The target is a KANL3/Tex30 alpha/beta hydrolase-like domain-containing protein from Actinomycetota, possibly represented here by a single domain. Its binding site consists mostly of loops rich in proline, arginine and lysine.

Target sequence: MSVALVEQPWRVAGKRLAPAPKTLDVGWRGLWPALAKPGLPVIAGGRSAGARVACRTATELGAVAVLALSFPLHPPGRPEKSRADELLGAGVPTLVVQGGNDPFGKPEEFPEGPYGLVEVPYGDHGFAVPKRAPLGQEEALTVLTDGVVEWIASLG

Starting minibinder, 90 residues: MRLYVRATLYQDEDDPGEFAVVVSNEAASEDDPDYGKVLVIIVPAADVLDKSDADVKRFLRALLRRRGFGFDDDDEDDAFSFVAWRRLPR

Folding the sequences together gives this model.
């Protein structure tokens, strides 16, 4: 089983802006044949915008599962602009790993659906944990890695 | 006592003219009255779009300073994600 992570650069020719969602999907579709070439089952994954790409394209590309890191459920401060339909519609086994203090959507904001959810306590959108938290940064990352490993094992 | 926060500039993926600064509370203990609070400040595109890193950094720091935040004299590698503080009474 292979894991392929969507990696979309934010800067192109000196620009800081993220590409439009359609542009990200086109880029991912172009990369997929090389990622799938070994013939092993592929888990499509990504963080933030990349998690959305993975969810939107998993079924069409033949990914066996989706690993969504810091899924941006909504823009900060705009919970009515939900992207839950992309997550709910992934069409394959899906795990969300979400920081407990993520401004793009806390774990309790996520709707029930056909996906698992691992909370990284106190983590922000990048899984950074505040220095004054009762859980250290290394311990928080262990929650993430243990949750992912258990989930991957459950796929088999 | 200084309460440290992280401020990050985000662009909306779906509405590319919308920008916001998200200020995350670094006081992560549930005993803190500000635990879990997030300040979101809508930022005009004209102040960030096609601006240099230095101009964006200057603008965002000015925006937070007007809201009572201060800054330590430390590493400033990223104009779009940085640490600030606010003073709390004891």
């Amino acid at each position: 089983m292979s894991v392929a992570l969507v990696e979309q650069p934010w800067r192109v020719a000196g620009k800081r802006l993220a590409p439009a969602p359609k542009t990200l999907d086109v880029g991912w579709r172009g990369l997929w044949p090389a990622l799938a070439k070994p013939g092993l089952p592929v888990i499509a994954g990504g963080r933030s915008a990349g998690a959305r790409v993975a969810c939107r394209t998993a079924t069409e590309l033949g990914a066996v599962a989706v690993l969504a890191l810091s899924f941006p459920l909504h823009p900060p401060g705009r919970p009515e602009k939900s992207r839950a339909d992309e997550l709910l519609g992934a069409g394959v086994p899906t795990l969300v790993v979400q920081g407990g203090n993520d401004p793009f959507g806390k774990p309790e904001e996520f709707p029930e659906g056909p996906y698992g959810l691992v909370e990284v306590p106190y983590g922000d959108h990048g899984f950074a944990v505040p220095k004054r938290a009762p859980l250290g940064q290394e311990e928080a990352l262990t929650v993430l890695t243990d949750g992912v490993v258990e989930w991957i094992a459950s796929l088999g | 006592m200084r309460l440290y926060v992280r401020a990050t500039l985000y662009q909306d993926e779906d509405d590319p003219g919308e920008f916001a600064v998200v200020v995350s509370n670094e006081a992560a203990s549930e005993d803190d009255p500000d635990y879990g609070k997030v300040l979101v400040i809508i930022v005009p595109a004209a102040d960030v779009l096609d601006k240099s890193d230095a101009d964006v950094k200057r603008f965002l720091r000015a925006l937070l300073r007007r809201r009572g935040f201060g800054f330590d004299d430390d590493d400033e590698d990223d104009a779009f994600s940085f640490v600030a503080w606010r003073r709390l009474p004891r």

At the start, an acidic binder loop, D12 through D15, faced target R52, K81 and R83, while binder strands lay against target P76, P103 and F104. All structures here are models, and each outcome reflects a calculation rather than a binding measurement. Every variant was compared with its parent, the best design up to that point.

The first substitution, A28V, enlarged a binder loop residue that rested on target P130 and A133. Computed binding was essentially unchanged, so the starting design remained the parent. Valine additionally reached target Y122, R132 and P134, but the broader contact brought no evident benefit.

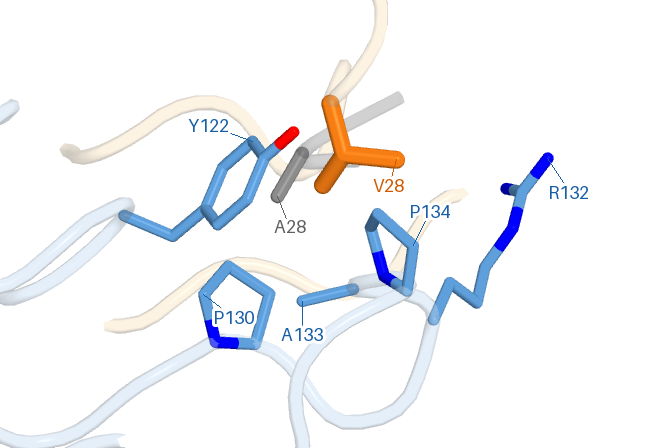
A28V near target Y122, P130, R132, A133 and P134, with the old side chain gray, the new one orange and target residues blue. Only one of the repeated predictions is pictured each time, with dashes for its possible hydrogen bonds; the text follows the consensus of the predictions, so the two can differ.

L88S altered a loop residue near the binder's C terminus that had no stable contact with the target. This variant ranked better and became the parent. Serine made no lasting contact either, but the binder repositioned: its A20 met target P76, its D12 and E18 lost salt bridges to target K81, and its A28 left target P130. Any benefit was presumably indirect.

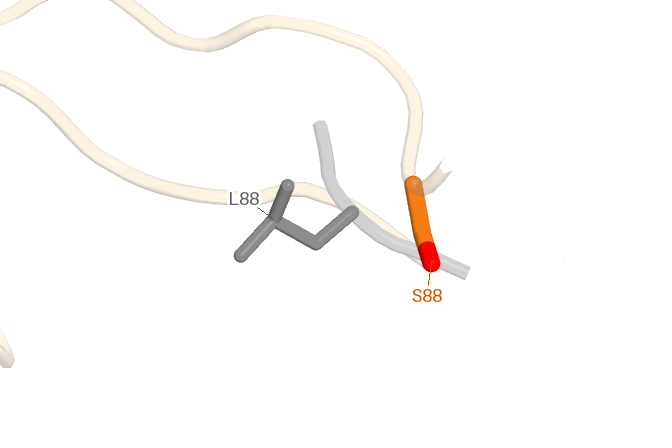
L88S, with no target residue close enough to be drawn.

F80I replaced a loop phenylalanine that, in this parent, leaned on target V12. Predicted affinity stayed about level, and the parent was kept. Isoleucine had no persistent target contact, suggesting that the ring's packing contributed little.

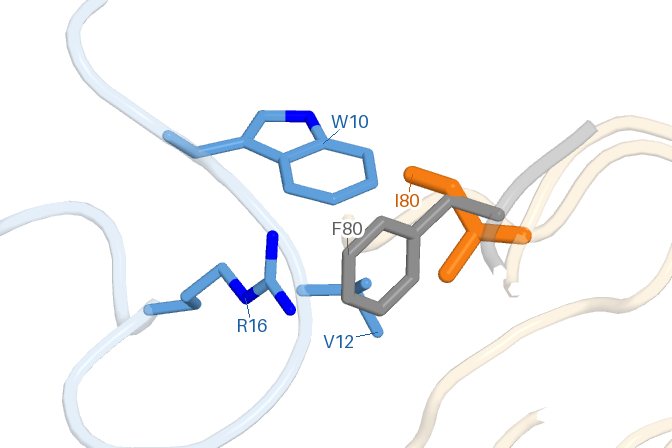
F80I beside target W10, V12 and R16.

E13W and L49Y were tested together in binder loops. E13 had packed against target A49 and R52 and formed a salt bridge with the latter, while L49 touched target L17. Predicted binding was far weaker, and both were discarded. Tryptophan contacted target A49 and P72, tyrosine stayed on target L17, and the pose moved, separating binder A20 from target P76. Losing the charge pair was a plausible cause, though either bulky ring could have contributed.

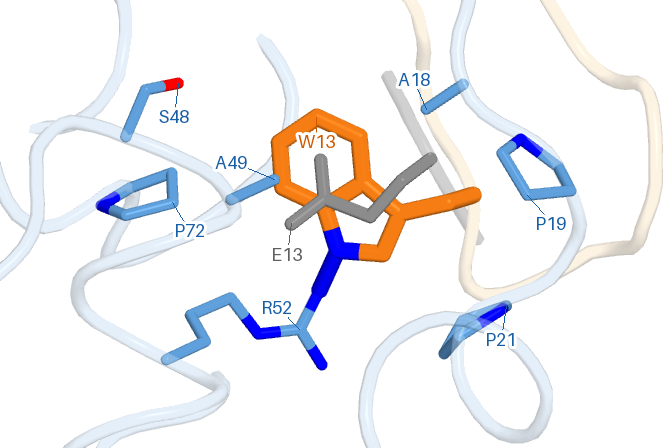
E13W among target residues including A49, R52 and P72.

The next variant combined the loop substitutions Q11L and P16E. Binder Q11 lay against target L17 and hydrogen-bonded to the backbone of target A18; binder P16 had no regular partner. Computed binding went down, leaving the parent in place. Leucine preserved the packing but could not supply the hydrogen bond, and glutamate found no partner. The missing bond may have mattered, as may the loss of a loop-stiffening proline.

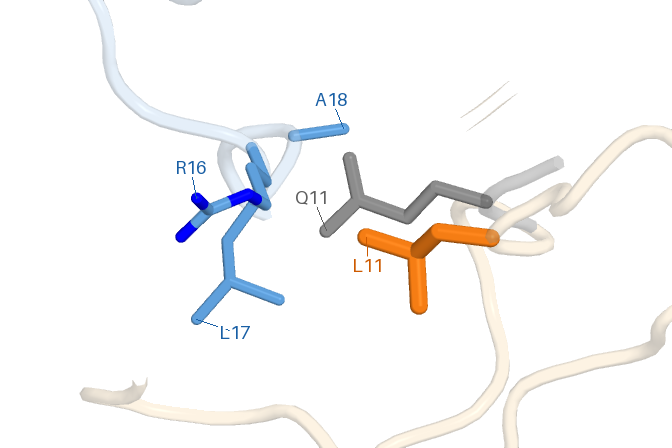
Q11L next to target R16, L17 and A18.

V22K, on the binder's second strand, came with L49S. The valine had sat against target P76 and P103, and the leucine against target L17. The pair ranked worse and was dropped. Lysine retained target P103 and hydrogen-bonded to the backbone of target N101 but lost P76, while serine let go of L17. In the altered pose, binder A28 replaced Y35 against target Y122. Reduced nonpolar packing at either substituted position could explain the decline.

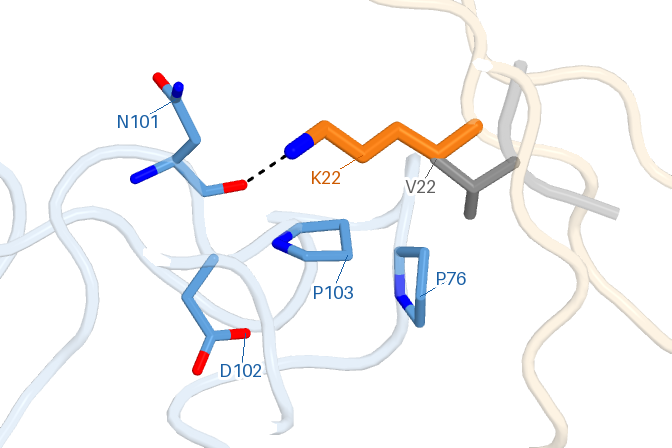
V22K with target P76, N101, D102 and P103.

E18D shortened a second-strand side chain that formed a salt bridge with target R78. Predicted affinity was lower, so glutamate stayed. Aspartate still made the bridge, and the contacts alone did not explain the result. Its shorter reach or poorer suitability for strands may have been responsible.

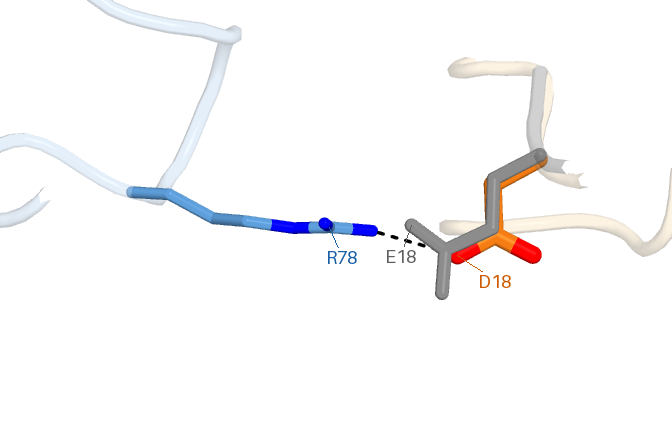
E18D opposite target R78.

On the third strand, I42H replaced a residue that only grazed target R78. Computed binding went up, and the substitution was carried forward. Histidine packed against R78 and hydrogen-bonded to the backbone of target P76. A flat, polar ring probably suited this spot because it could both cover the arginine and satisfy an exposed backbone group.

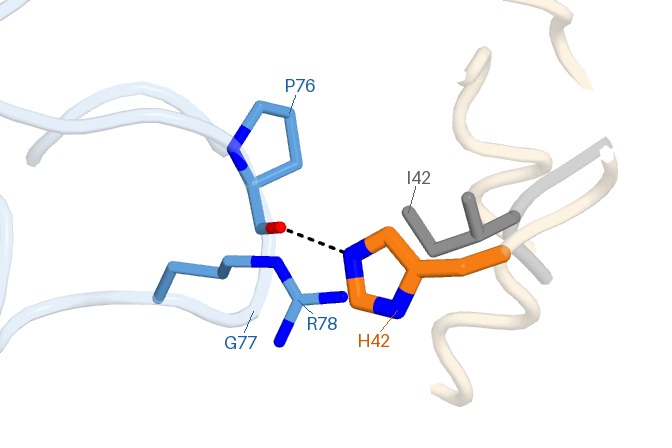
I42H alongside target P76, G77 and R78.

V22Q was paired with V56F. Binder V22 spanned target P76 and P103, whereas V56, in the first helix, had no consistent target contact. The variant ranked far worse and was set aside. The pose changed, glutamine held only target P103, and phenylalanine gained no contact. Like lysine earlier, a longer polar residue at position 22 lost target P76, although the bulkier helix residue might also have disturbed the binder's fold.

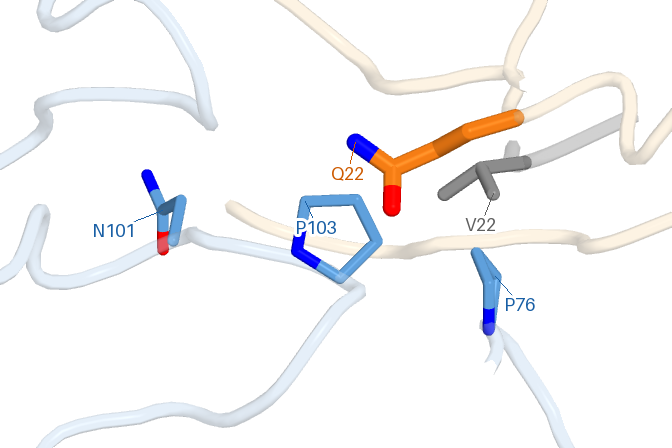
V22Q near target P76, N101 and P103.

D12L and E13Q removed neighboring charges from the acidic loop. Binder D12 had touched target P75 and paired with target R83, and binder E13 had paired with target R52. Predicted affinity fell sharply, and neither was kept. Leucine moved onto target P76, and glutamine hydrogen-bonded to target S48 and the backbone of target A49. The arginines now bonded to the binder's backbone at these positions. As the pose shifted, binder A20 and H42 lost their contacts with target P76. Neutral hydrogen bonds apparently could not replace the salt bridges, though the substitutions were not tested separately.

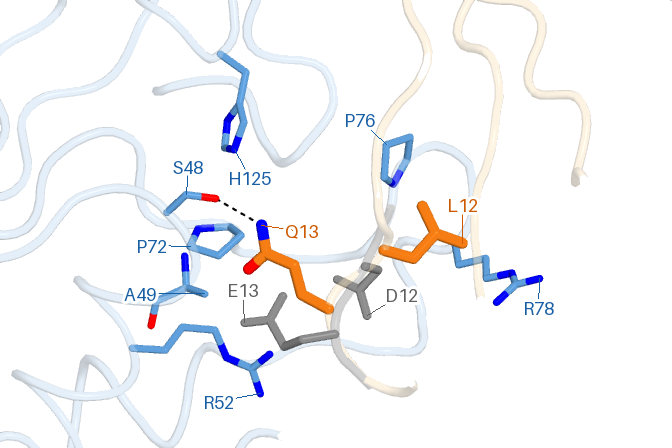
E13Q and D12L amid target residues including S48, A49, R52 and P76.

Y10L and Y35K each replaced a tyrosine. Binder Y10, on the first strand, contacted target P103, F104 and H125, and the loop residue Y35 rested on target Y122. Predicted binding was weaker, so the parent stood. Leucine exchanged target H125 for P76, binder V22 lost that proline, and lysine made no stable contact. Either ring may have provided packing that its replacement could not match.

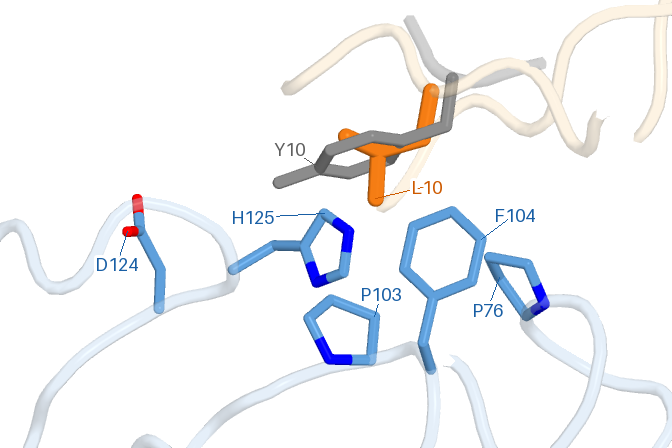
Y10L with target P76, P103, F104, D124 and H125.

D15Q changed an acidic-loop residue that just brushed target K81. Predicted affinity was higher, making this the new parent. Glutamine packed against target P75 and K81; elsewhere, binder Y4 reached target R132 and binder D12 reached target F104. With the aspartate only marginally engaged, extra length was probably more useful than charge.

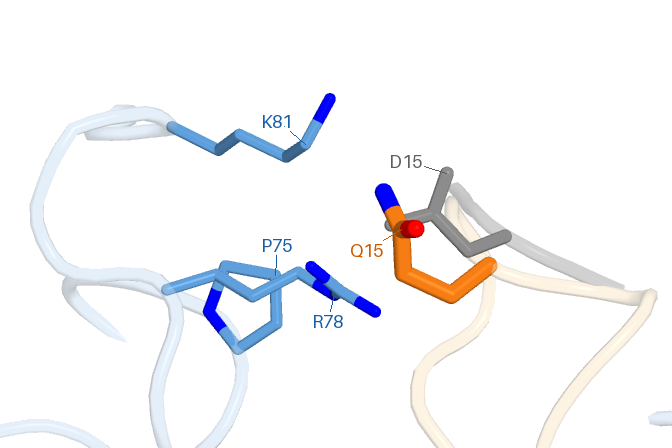
D15Q facing target P75, R78 and K81.

F19W enlarged a second-strand residue that had no sustained target contact in this parent. Computed binding dropped steeply, and phenylalanine was retained. Tryptophan gained no contact, and binder D12 lost target F104. That seemed too little to explain the drop; the larger ring may have disrupted packing within the binder.

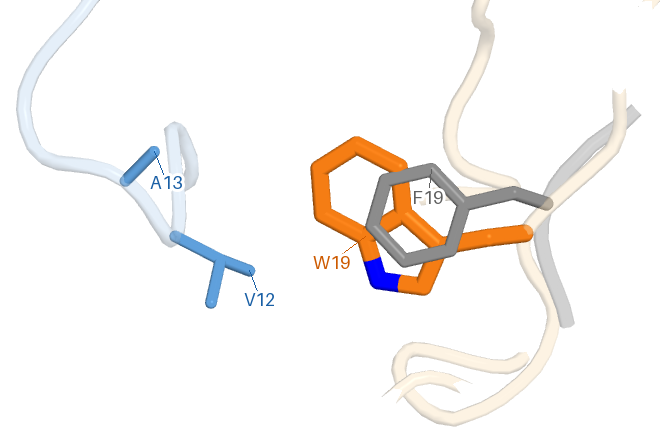
F19W near target V12 and A13.

E30Y and V38Q were introduced together. Binder E30, in a loop, skimmed target Y122, and V38, on the third strand, had no dependable contact. The variant ranked better, and both substitutions passed into the parent. Tyrosine still hardly met target Y122, while glutamine packed on target P103 and hydrogen-bonded to the backbone of target N101. These contacts offered a possible explanation, but neither substitution was isolated.

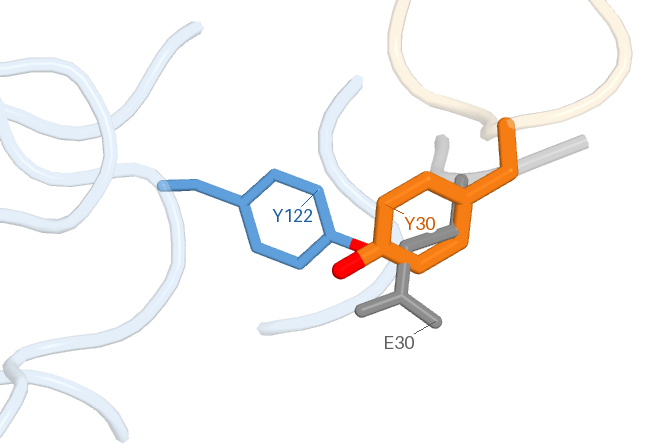
E30Y beside target Y122.

Q11D revisited the glutamine that touched target L17 and bonded to the backbone of target A18. Computed binding declined, and the substitution was rejected. Aspartate kept a bond to A18 but lost L17. The pose shifted, bringing binder Q15 to target R78 and binder S29 to target P134, while binder D12 left target F104. Considered with Q11L, this suggested that glutamine fitted because it provided both packing and hydrogen bonding.

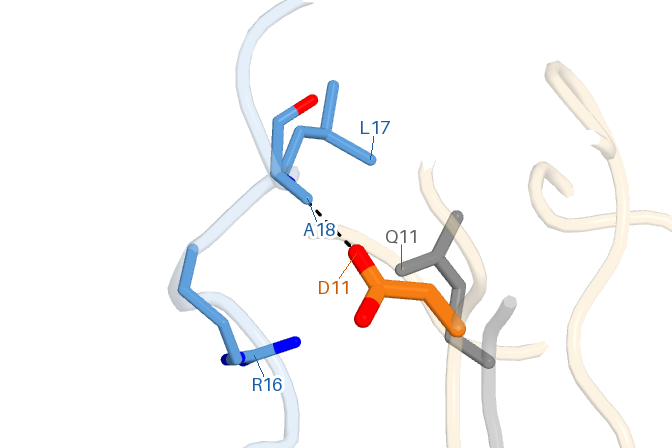
Q11D next to target R16, L17 and A18.

The best design carried L88S, I42H, D15Q, E30Y and V38Q. It ranked far better than the start, and its interface was predicted with confidence.

Final sequence: MRLYVRATLYQDEDQPGEFAVVVSNEAASYDDPDYGKQLVIHVPAADVLDKSDADVKRFLRALLRRRGFGFDDDDEDDAFSFVAWRRSPR

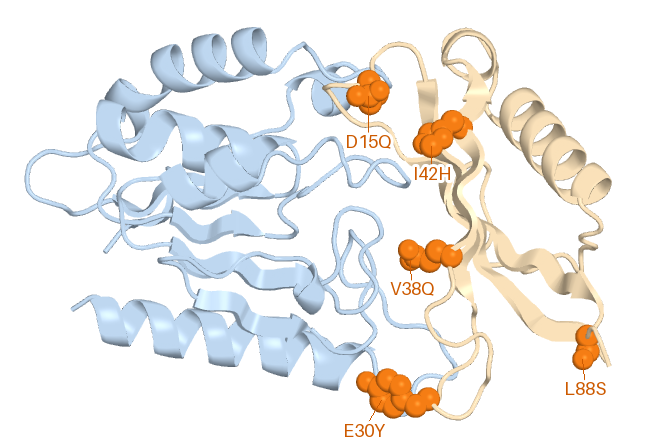
The final complex, with the target pale blue, the binder pale orange and side chains that differ from the start shown as orange spheres.

Overall, the predictions favored acidic binder residues facing the target's arginines: D12, E13 and D14 at R52 and R83, and glutamate rather than aspartate at position 18 opposite R78. Binder D53 also paired with target R16, though it was never varied. Around target P76, P103, F104 and H125, the preferred designs kept a compact nonpolar V22 and an aromatic Y10, with Y35 on target Y122; that evidence came from paired substitutions. Polar side chains long enough to pack were favored at binder Q11, H42 and Q15, and possibly Q38, with all but Q15 also bonding to the target's backbone. The predictions argued against neutralizing positions 12 and 13 together, lengthening V22 into a polar residue, or enlarging F19, and extra bulk at position 28 offered no advantage.